# Design review: a minibinder for sporulation initiation phosphotransferase B

Target, sporulation initiation phosphotransferase B from Bacillus subtilis: MKDVSKNQEENISDTALTNELIHLLGHSRHDWMNKLQLIKGNLSLQKYDRVFEMIEEMVIDAKHESKLSNLKTPHLAFDFLTFNWKTHYMTLEYEVLGEIKDLSAYDQKLAKLMRKLFHLFDQAVSRESENHLTVSLQTDHPDRQLILYLDFHGAFADPSAFDDIRQNGYEDVDIMRFEITSHECLIEIGLD

Starting binder: MIIKSIENVRSKKEARQIARRFRYEERDIPSFKEIKEDEEGNFYLIFEKGGKEIIIFLKRKKR

Here is the predicted structure of the unmutated complex.
């Protein structure tokens, strides 16, 4: 015989999850509506070459989103797809260099690694600068299952946030490059 | 000095991807400075290495 209190708690949790999903769909709708308004504005100004370029860039963005969603890494994909809808001190761009690949064995590891790195960047960056992080997933390297490139441009207020990971690494990932200046950072990470 | 020419580049976003891939493949990484666009829509990827300017020319895809 089921506990009525437990059934009510499970129903409330399901409703809360469903409401969160509806909220996320609202963010997605707002994003494509904004892009349509920009296209309409440029059309009204007869900037047809600019409109063509905007549409081509949207197609490129859609291709990378599709590739990301097809790597069989749902936790990583969710974090990337929703990043710019959350409170962060930088804008995220991502791309997949190469073809889709089954990375399911790496999903939890990648999600944990990227959450750590996003946290360190949020600690380190100047909150008065326009900060931009590009994460590139290279799937076509002949010797590695995956290479991650984190390519940051902006300004750092407290780059010492990276001191521990630069000196001690992070778990069993292979940090192949870690180059940082006051305005740029390049991190190259290999996974096998 | 122009060290490489690439054709059929469709947008500034594609030009940025090319610049990133070039940086990732170089072990002695040049600094990426900027993208310049000429009147014909071509792109110049400008890097600096050891005080010297390095340029990759990207020819815009014709319509």
């Amino acid at each position: 015989m089921k506990d009525v209190s437990k059934n009510q708690e499970e129903n409330i949790s399901d409703t809360a999850l469903t409401n969160e999903l509806i909220h996320l769909l609202g963010h997605s709708r707002h994003d494509w509506m904004n892009k349509l308004q920009l296209i309409k504005g440029n059309l009204s100004l007869q900037k047809y070459d600019r409109v063509f370029e905007m549409i081509e860039e949207m197609v490129i963005d859609a291709k990378h989103e599709s590739k990301l969603s097809n790597l069989k890494t749902p936790h990583l994909a969710f974090d990337f797809l929703t990043f710019n809808w959350k409170t962060h001190y930088m804008t995220l761009e991502y791309e997949v260099l190469g073809e889709i690949k089954d990375l399911s064995a790496y999903d939890q590891k990648l999600a944990k690694l990227m959450r750590k790195l996003f946290h360190l960047f949020d600690q380190a960056v100047s909150r008065e600068s326009e900060n931009h992080l590009t994460v590139s997933l290279q799937t076509d390297h002949p010797d590695r299952q995956l290479i991650l490139y984190l390519d940051f441009h902006g300004a750092f207020a407290d780059p010492s946030a990276f001191d521990d990971i630069r000196q001690n690494g992070y778990e069993d990932v292979d940090i192949m490059r870690f180059e940082i200046t006051s305005h740029e950072c390049l991190i190259e990470i290999g996974l096998d | 000095m122009i060290i490489k020419s690439i054709e059929n580049v469709r947008s500034k976003k594609e030009a940025r991807q090319i610049a990133r891939r070039f940086r990732y493949e170089e072990r002695d990484i040049p600094s990426f400075k900027e993208i310049k666009e000429d009147e014909e829509g071509n792109f110049y990827l400008i890097f600096e290495k050891g005080g010297k300017e390095i340029i990759i020319f990207l020819k815009r895809k014709k319509r």

All structures and binding effects described here are computed predictions, not measurements.

## The first helix and its flanking loops

S11T, in the loop before the binder's first helix, is expected to help slightly. Serine rests against target E53 and E57, and threonine keeps those partners while adding a methyl group. Its branched side chain may steady the loop, and binder R10 no longer sits near the like charge of target K63. This variant becomes the parent, the design on which further changes are made.

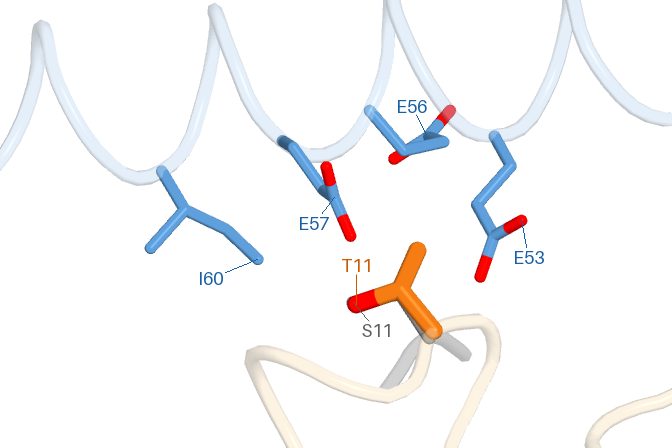
S11T beside target E53, E56, E57 and I60, with the old side chain gray, the new one orange and target residues blue. Throughout, dashed lines are the polar contacts of just the one model drawn; the description keeps to bonds found in a majority of the models.

In the loop after the helix, I29D is expected to make little difference. Isoleucine lies against target R177 and L186, whereas aspartate forms a salt bridge with R177 but sits near the target's negative E179. Repulsion and lost packing plausibly cancel the new attraction. The parent keeps I29.

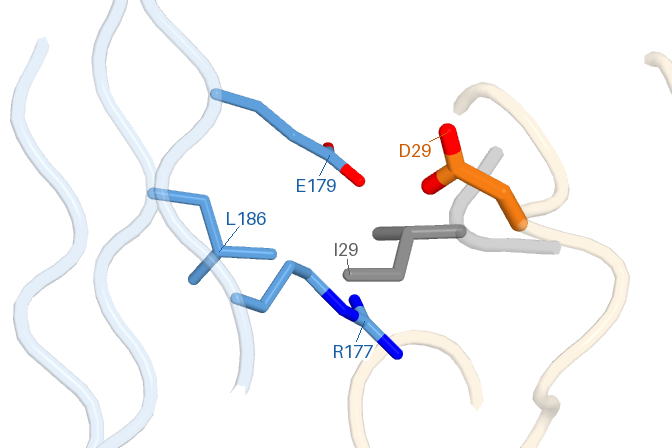
I29D with target R177, E179 and L186.

R20T, within the helix, is expected to hurt. The parent's arginine forms salt bridges with target E93 and E95 and leans on T134, all on the target's strands. The threonine cannot be placed reliably in the model, so its contacts are unknown, but a short, neutral side chain is unlikely to replace that charge pairing. R20 stays.

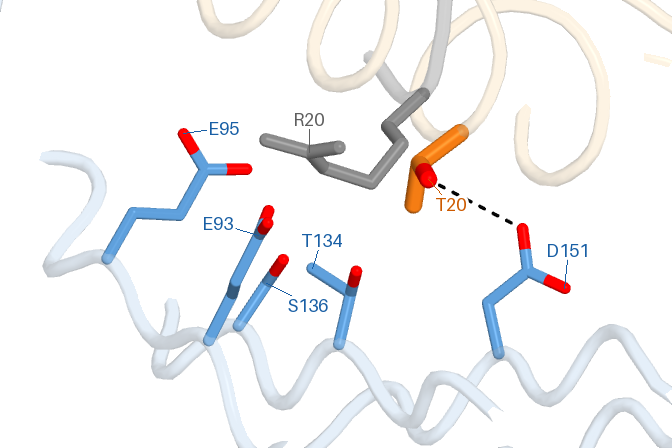
R20T with target E93, E95 and T134.

One helical turn earlier, Q17V is also expected to hurt. Glutamine only grazes target I60, H64 and E95, while valine settles against E95. Binder Y24 meanwhile trades its hydrogen bond to target D151 for one to S136. These contacts offer no clear explanation, though valine's poor fit to helical backbones may contribute. The change is dropped.

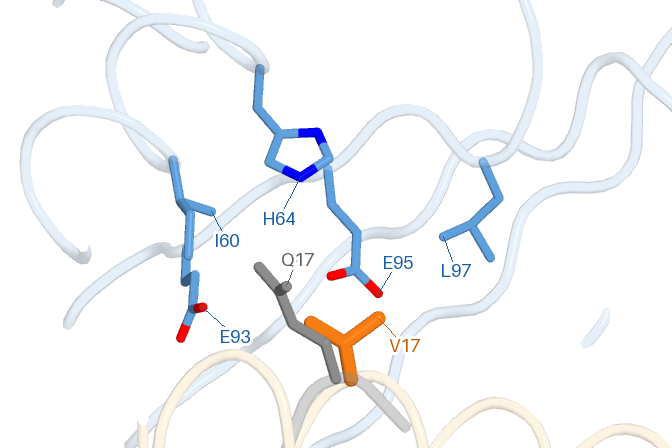
Q17V with target I60, H64 and E95.

I29L is expected to leave binding about where it is. Leucine keeps the loop's contact with target L186 and exchanges R177 for E179 as a neighbor. An aliphatic side chain of the same size seems to serve equally well despite its different branching, and the parent is unchanged.

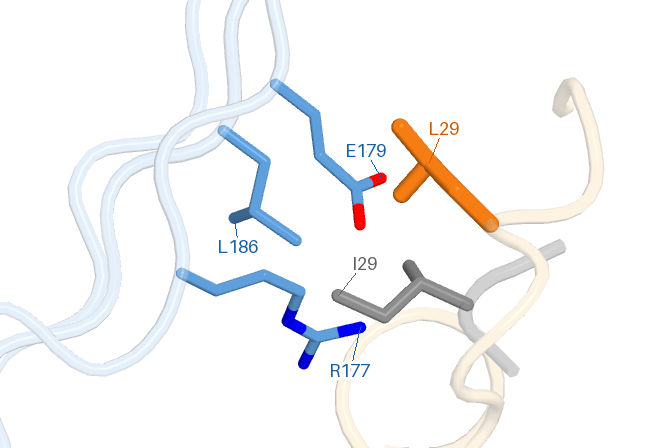
I29L beside target R177, E179 and L186.

Back on the helix, R20Y is expected to hurt. Tyrosine hydrogen-bonds to target T134 and lies against T134 and D151, but the salt bridges to E93 and E95 disappear. Binder R16 picks up target E93, apparently without making up the loss. Taken with R20T, this suggests that position 20 needs a long, positive side chain and that a hydroxyl group is no substitute. The arginine is retained.

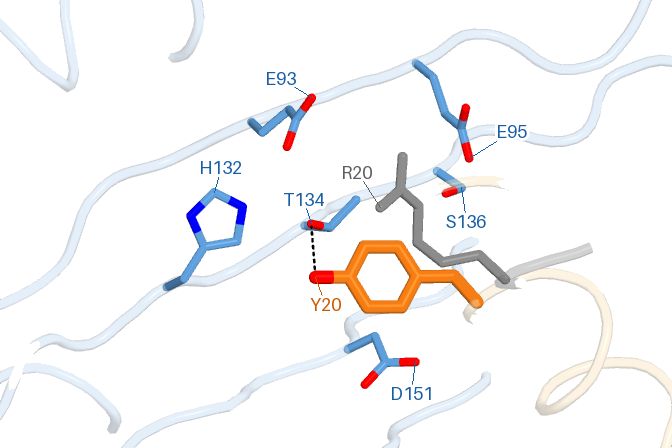
R20Y among target E93, E95, T134 and D151.

## The C-terminus and the target helix

R63F, at the binder's last residue, is expected to help. In the parent, arginine touches only target F52. Phenylalanine keeps that contact and extends across E53 and E56, probably because a flat, nonpolar ring suits both an aromatic neighbor and the carbon stems of glutamates. Binder K13 also gains a backbone hydrogen bond to target E57 and contact with I60, so some benefit may arise farther along the same target helix. The new parent carries S11T+R63F.

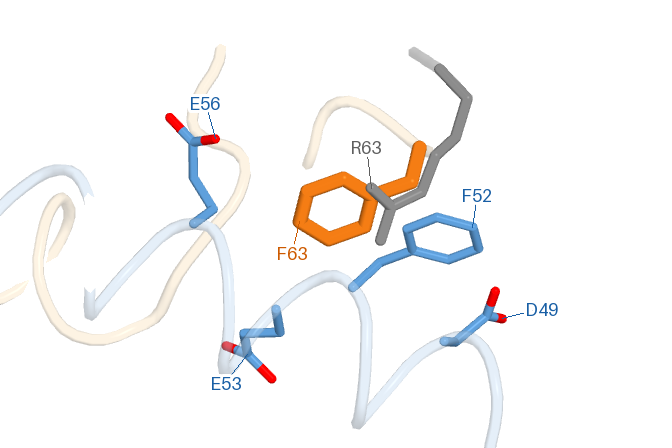
R63F with target D49, F52, E53 and E56.

## The target strand surface near E184

R23A, in the binder's first helix, is expected to hurt badly. Arginine forms salt bridges with target D151 and E184, while alanine makes no lasting contact. Binder K13 also loses its backbone hydrogen bond to target E57 and its packing against I60 and D61. R23 therefore looks like an anchor that both matches an acidic patch and helps seat the helix, and it stays.

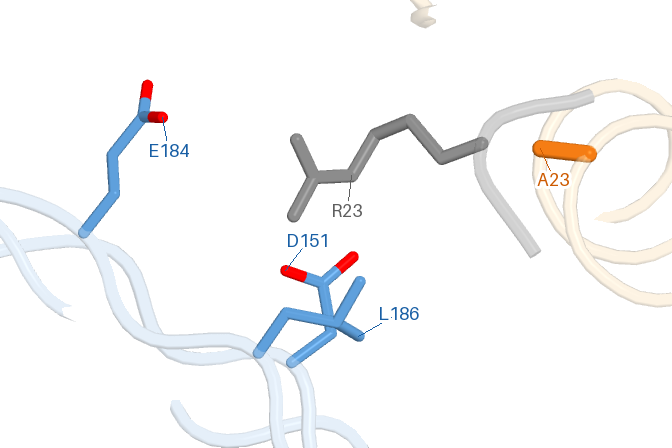
R23A with target D151, E184 and L186.

On the binder's second strand, S31H is expected to be neutral. Serine hydrogen-bonds to target E184, and histidine does the same. The position seems to have room for a larger polar group but gains nothing from it, so the parent keeps serine.

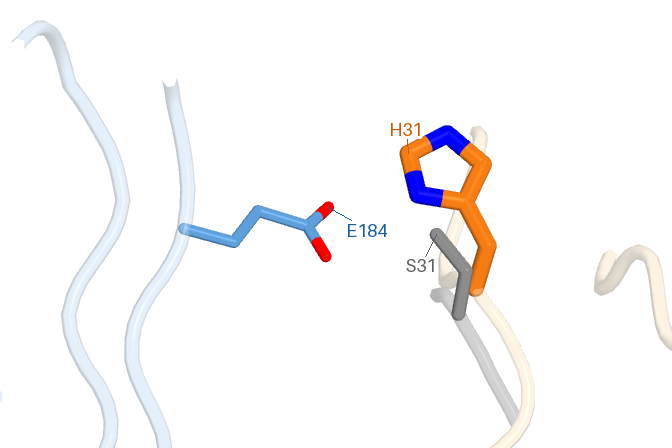
S31H beside target E184.

## The two flanks of the interface

Little effect is expected from K12N, at the start of the binder's first helix. Lysine makes a backbone hydrogen bond to target E53, and with asparagine that bond persists and another reaches E57. Because these interactions run through the backbone, the identity of the side chain may matter little. The change is not carried forward.

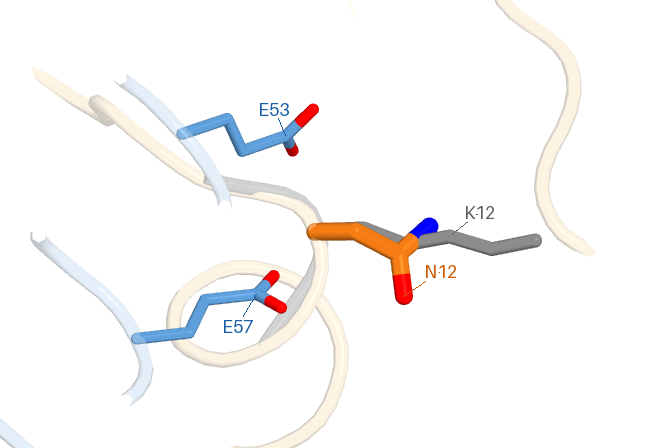
K12N with target E53 and E57.

In the loop beyond the helix's other end, I29Y is expected to hurt. Isoleucine in this parent touches target R177, E179 and L186. Tyrosine retains E179 and L186 but leaves R177, and nearby binder S31 loses its hydrogen bond to target E184. Since leucine also leaves R177 without a predicted penalty, the likelier cause is the ring's bulk disturbing the adjacent strand. I29 remains.

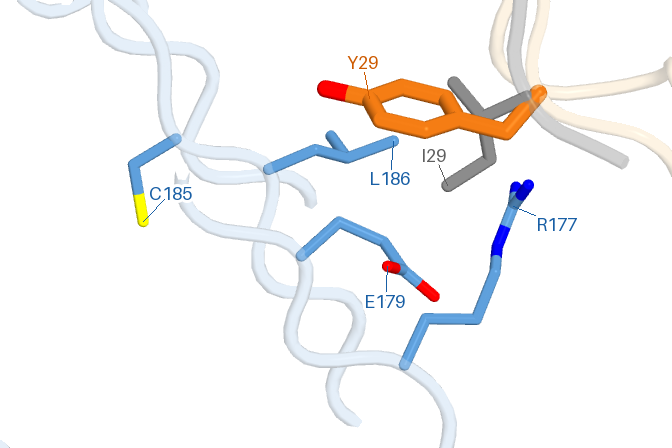
I29Y with target R177, E179, C185 and L186.

F32L, on the second strand, is expected to hurt as well. Phenylalanine only brushes target H153 and E184, and leucine has no persistent partner on the target. Binder K13 again gives up its backbone hydrogen bond to target E57 and its packing against I60 and D61. The ring may support the binder's shape or orientation more than its light contact suggests. The parent keeps F32.

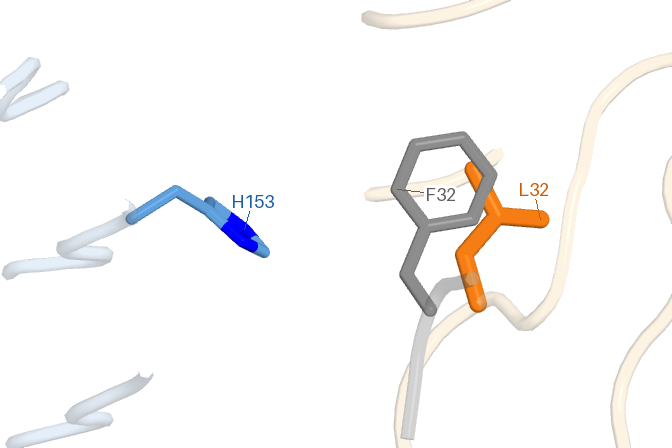
F32L beside target H153.

## The binder helix face

K13R is expected neither to help nor to hurt. Lysine already forms salt bridges with target D61 and E93 and a backbone hydrogen bond to E57. Arginine preserves these and adds a bridge to target E95, but no longer packs against D61. Binder R20 already pairs with that glutamate in the parent, which may limit the value of another positive partner. Lysine stays.

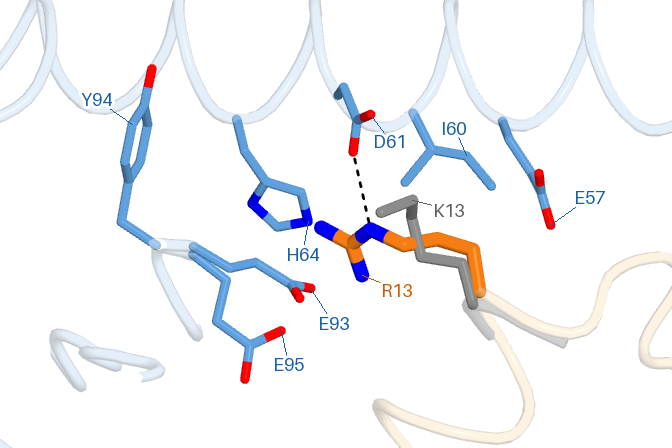
K13R among target E57, I60, D61, E93 and E95.

Near the helix's far end, Y24R is expected to help greatly. Tyrosine hydrogen-bonds to target S136 and lies against S136, Y149, D151 and L186. Arginine keeps only the Y149 contact, along with the existing backbone hydrogen bond to target R177. Elsewhere, binder R20 gains contact with target D151, and binder I29 loses target R177. These contacts do not explain so large a gain. Extra positive charge may suit the broadly acidic surface, although R24 forms no salt bridge in the model. The change is kept.

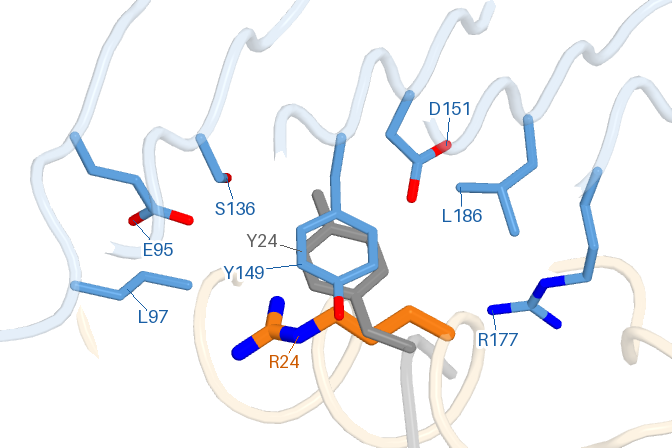
Y24R with target S136, Y149, D151, R177 and L186.

## The interface as a whole

The best design carries S11T+Y24R+R63F. It is predicted to bind far better than the starting binder, and its interface is modelled with confidence.

Final binder: MIIKSIENVRTKKEARQIARRFRREERDIPSFKEIKEDEEGNFYLIFEKGGKEIIIFLKRKKF

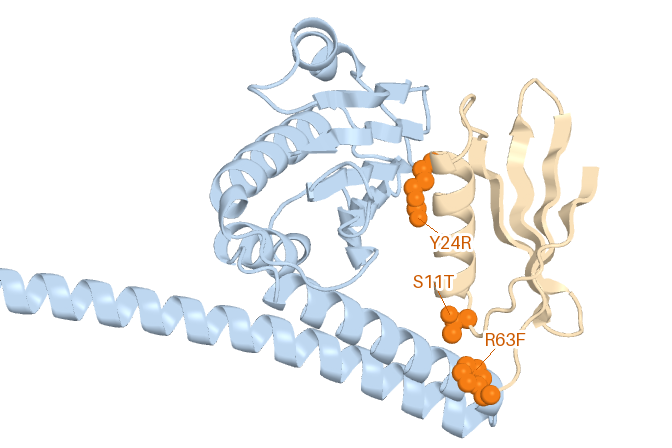
The final complex, with the target pale blue, the binder pale orange and the side chains from S11T+Y24R+R63F as orange spheres.

The predictions favor a binder helix that presents long, positive side chains to this target's acidic surface. Binder R20 pairs with target E93 and E95, and binder R23 with target D151 and E184. Position 13 accepts lysine or arginine opposite target D61 and E93. At position 24, next to target Y149, arginine is strongly preferred to tyrosine, for reasons that remain uncertain.

Around this charged center, the models favor phenylalanine at binder position 63 against target F52, phenylalanine at 32 near target H153 and, slightly, threonine at 11. Binder position 29 tolerates isoleucine, leucine or aspartate, position 31 serine or histidine, and position 12 lysine or asparagine.

The predictions argue against neutral replacements for binder R20 or R23, valine at 17, a bulky ring at 29 and leucine at 32. They also caution against judging a change by its new contacts alone, since an added salt bridge at 13 or 29 brings no expected gain.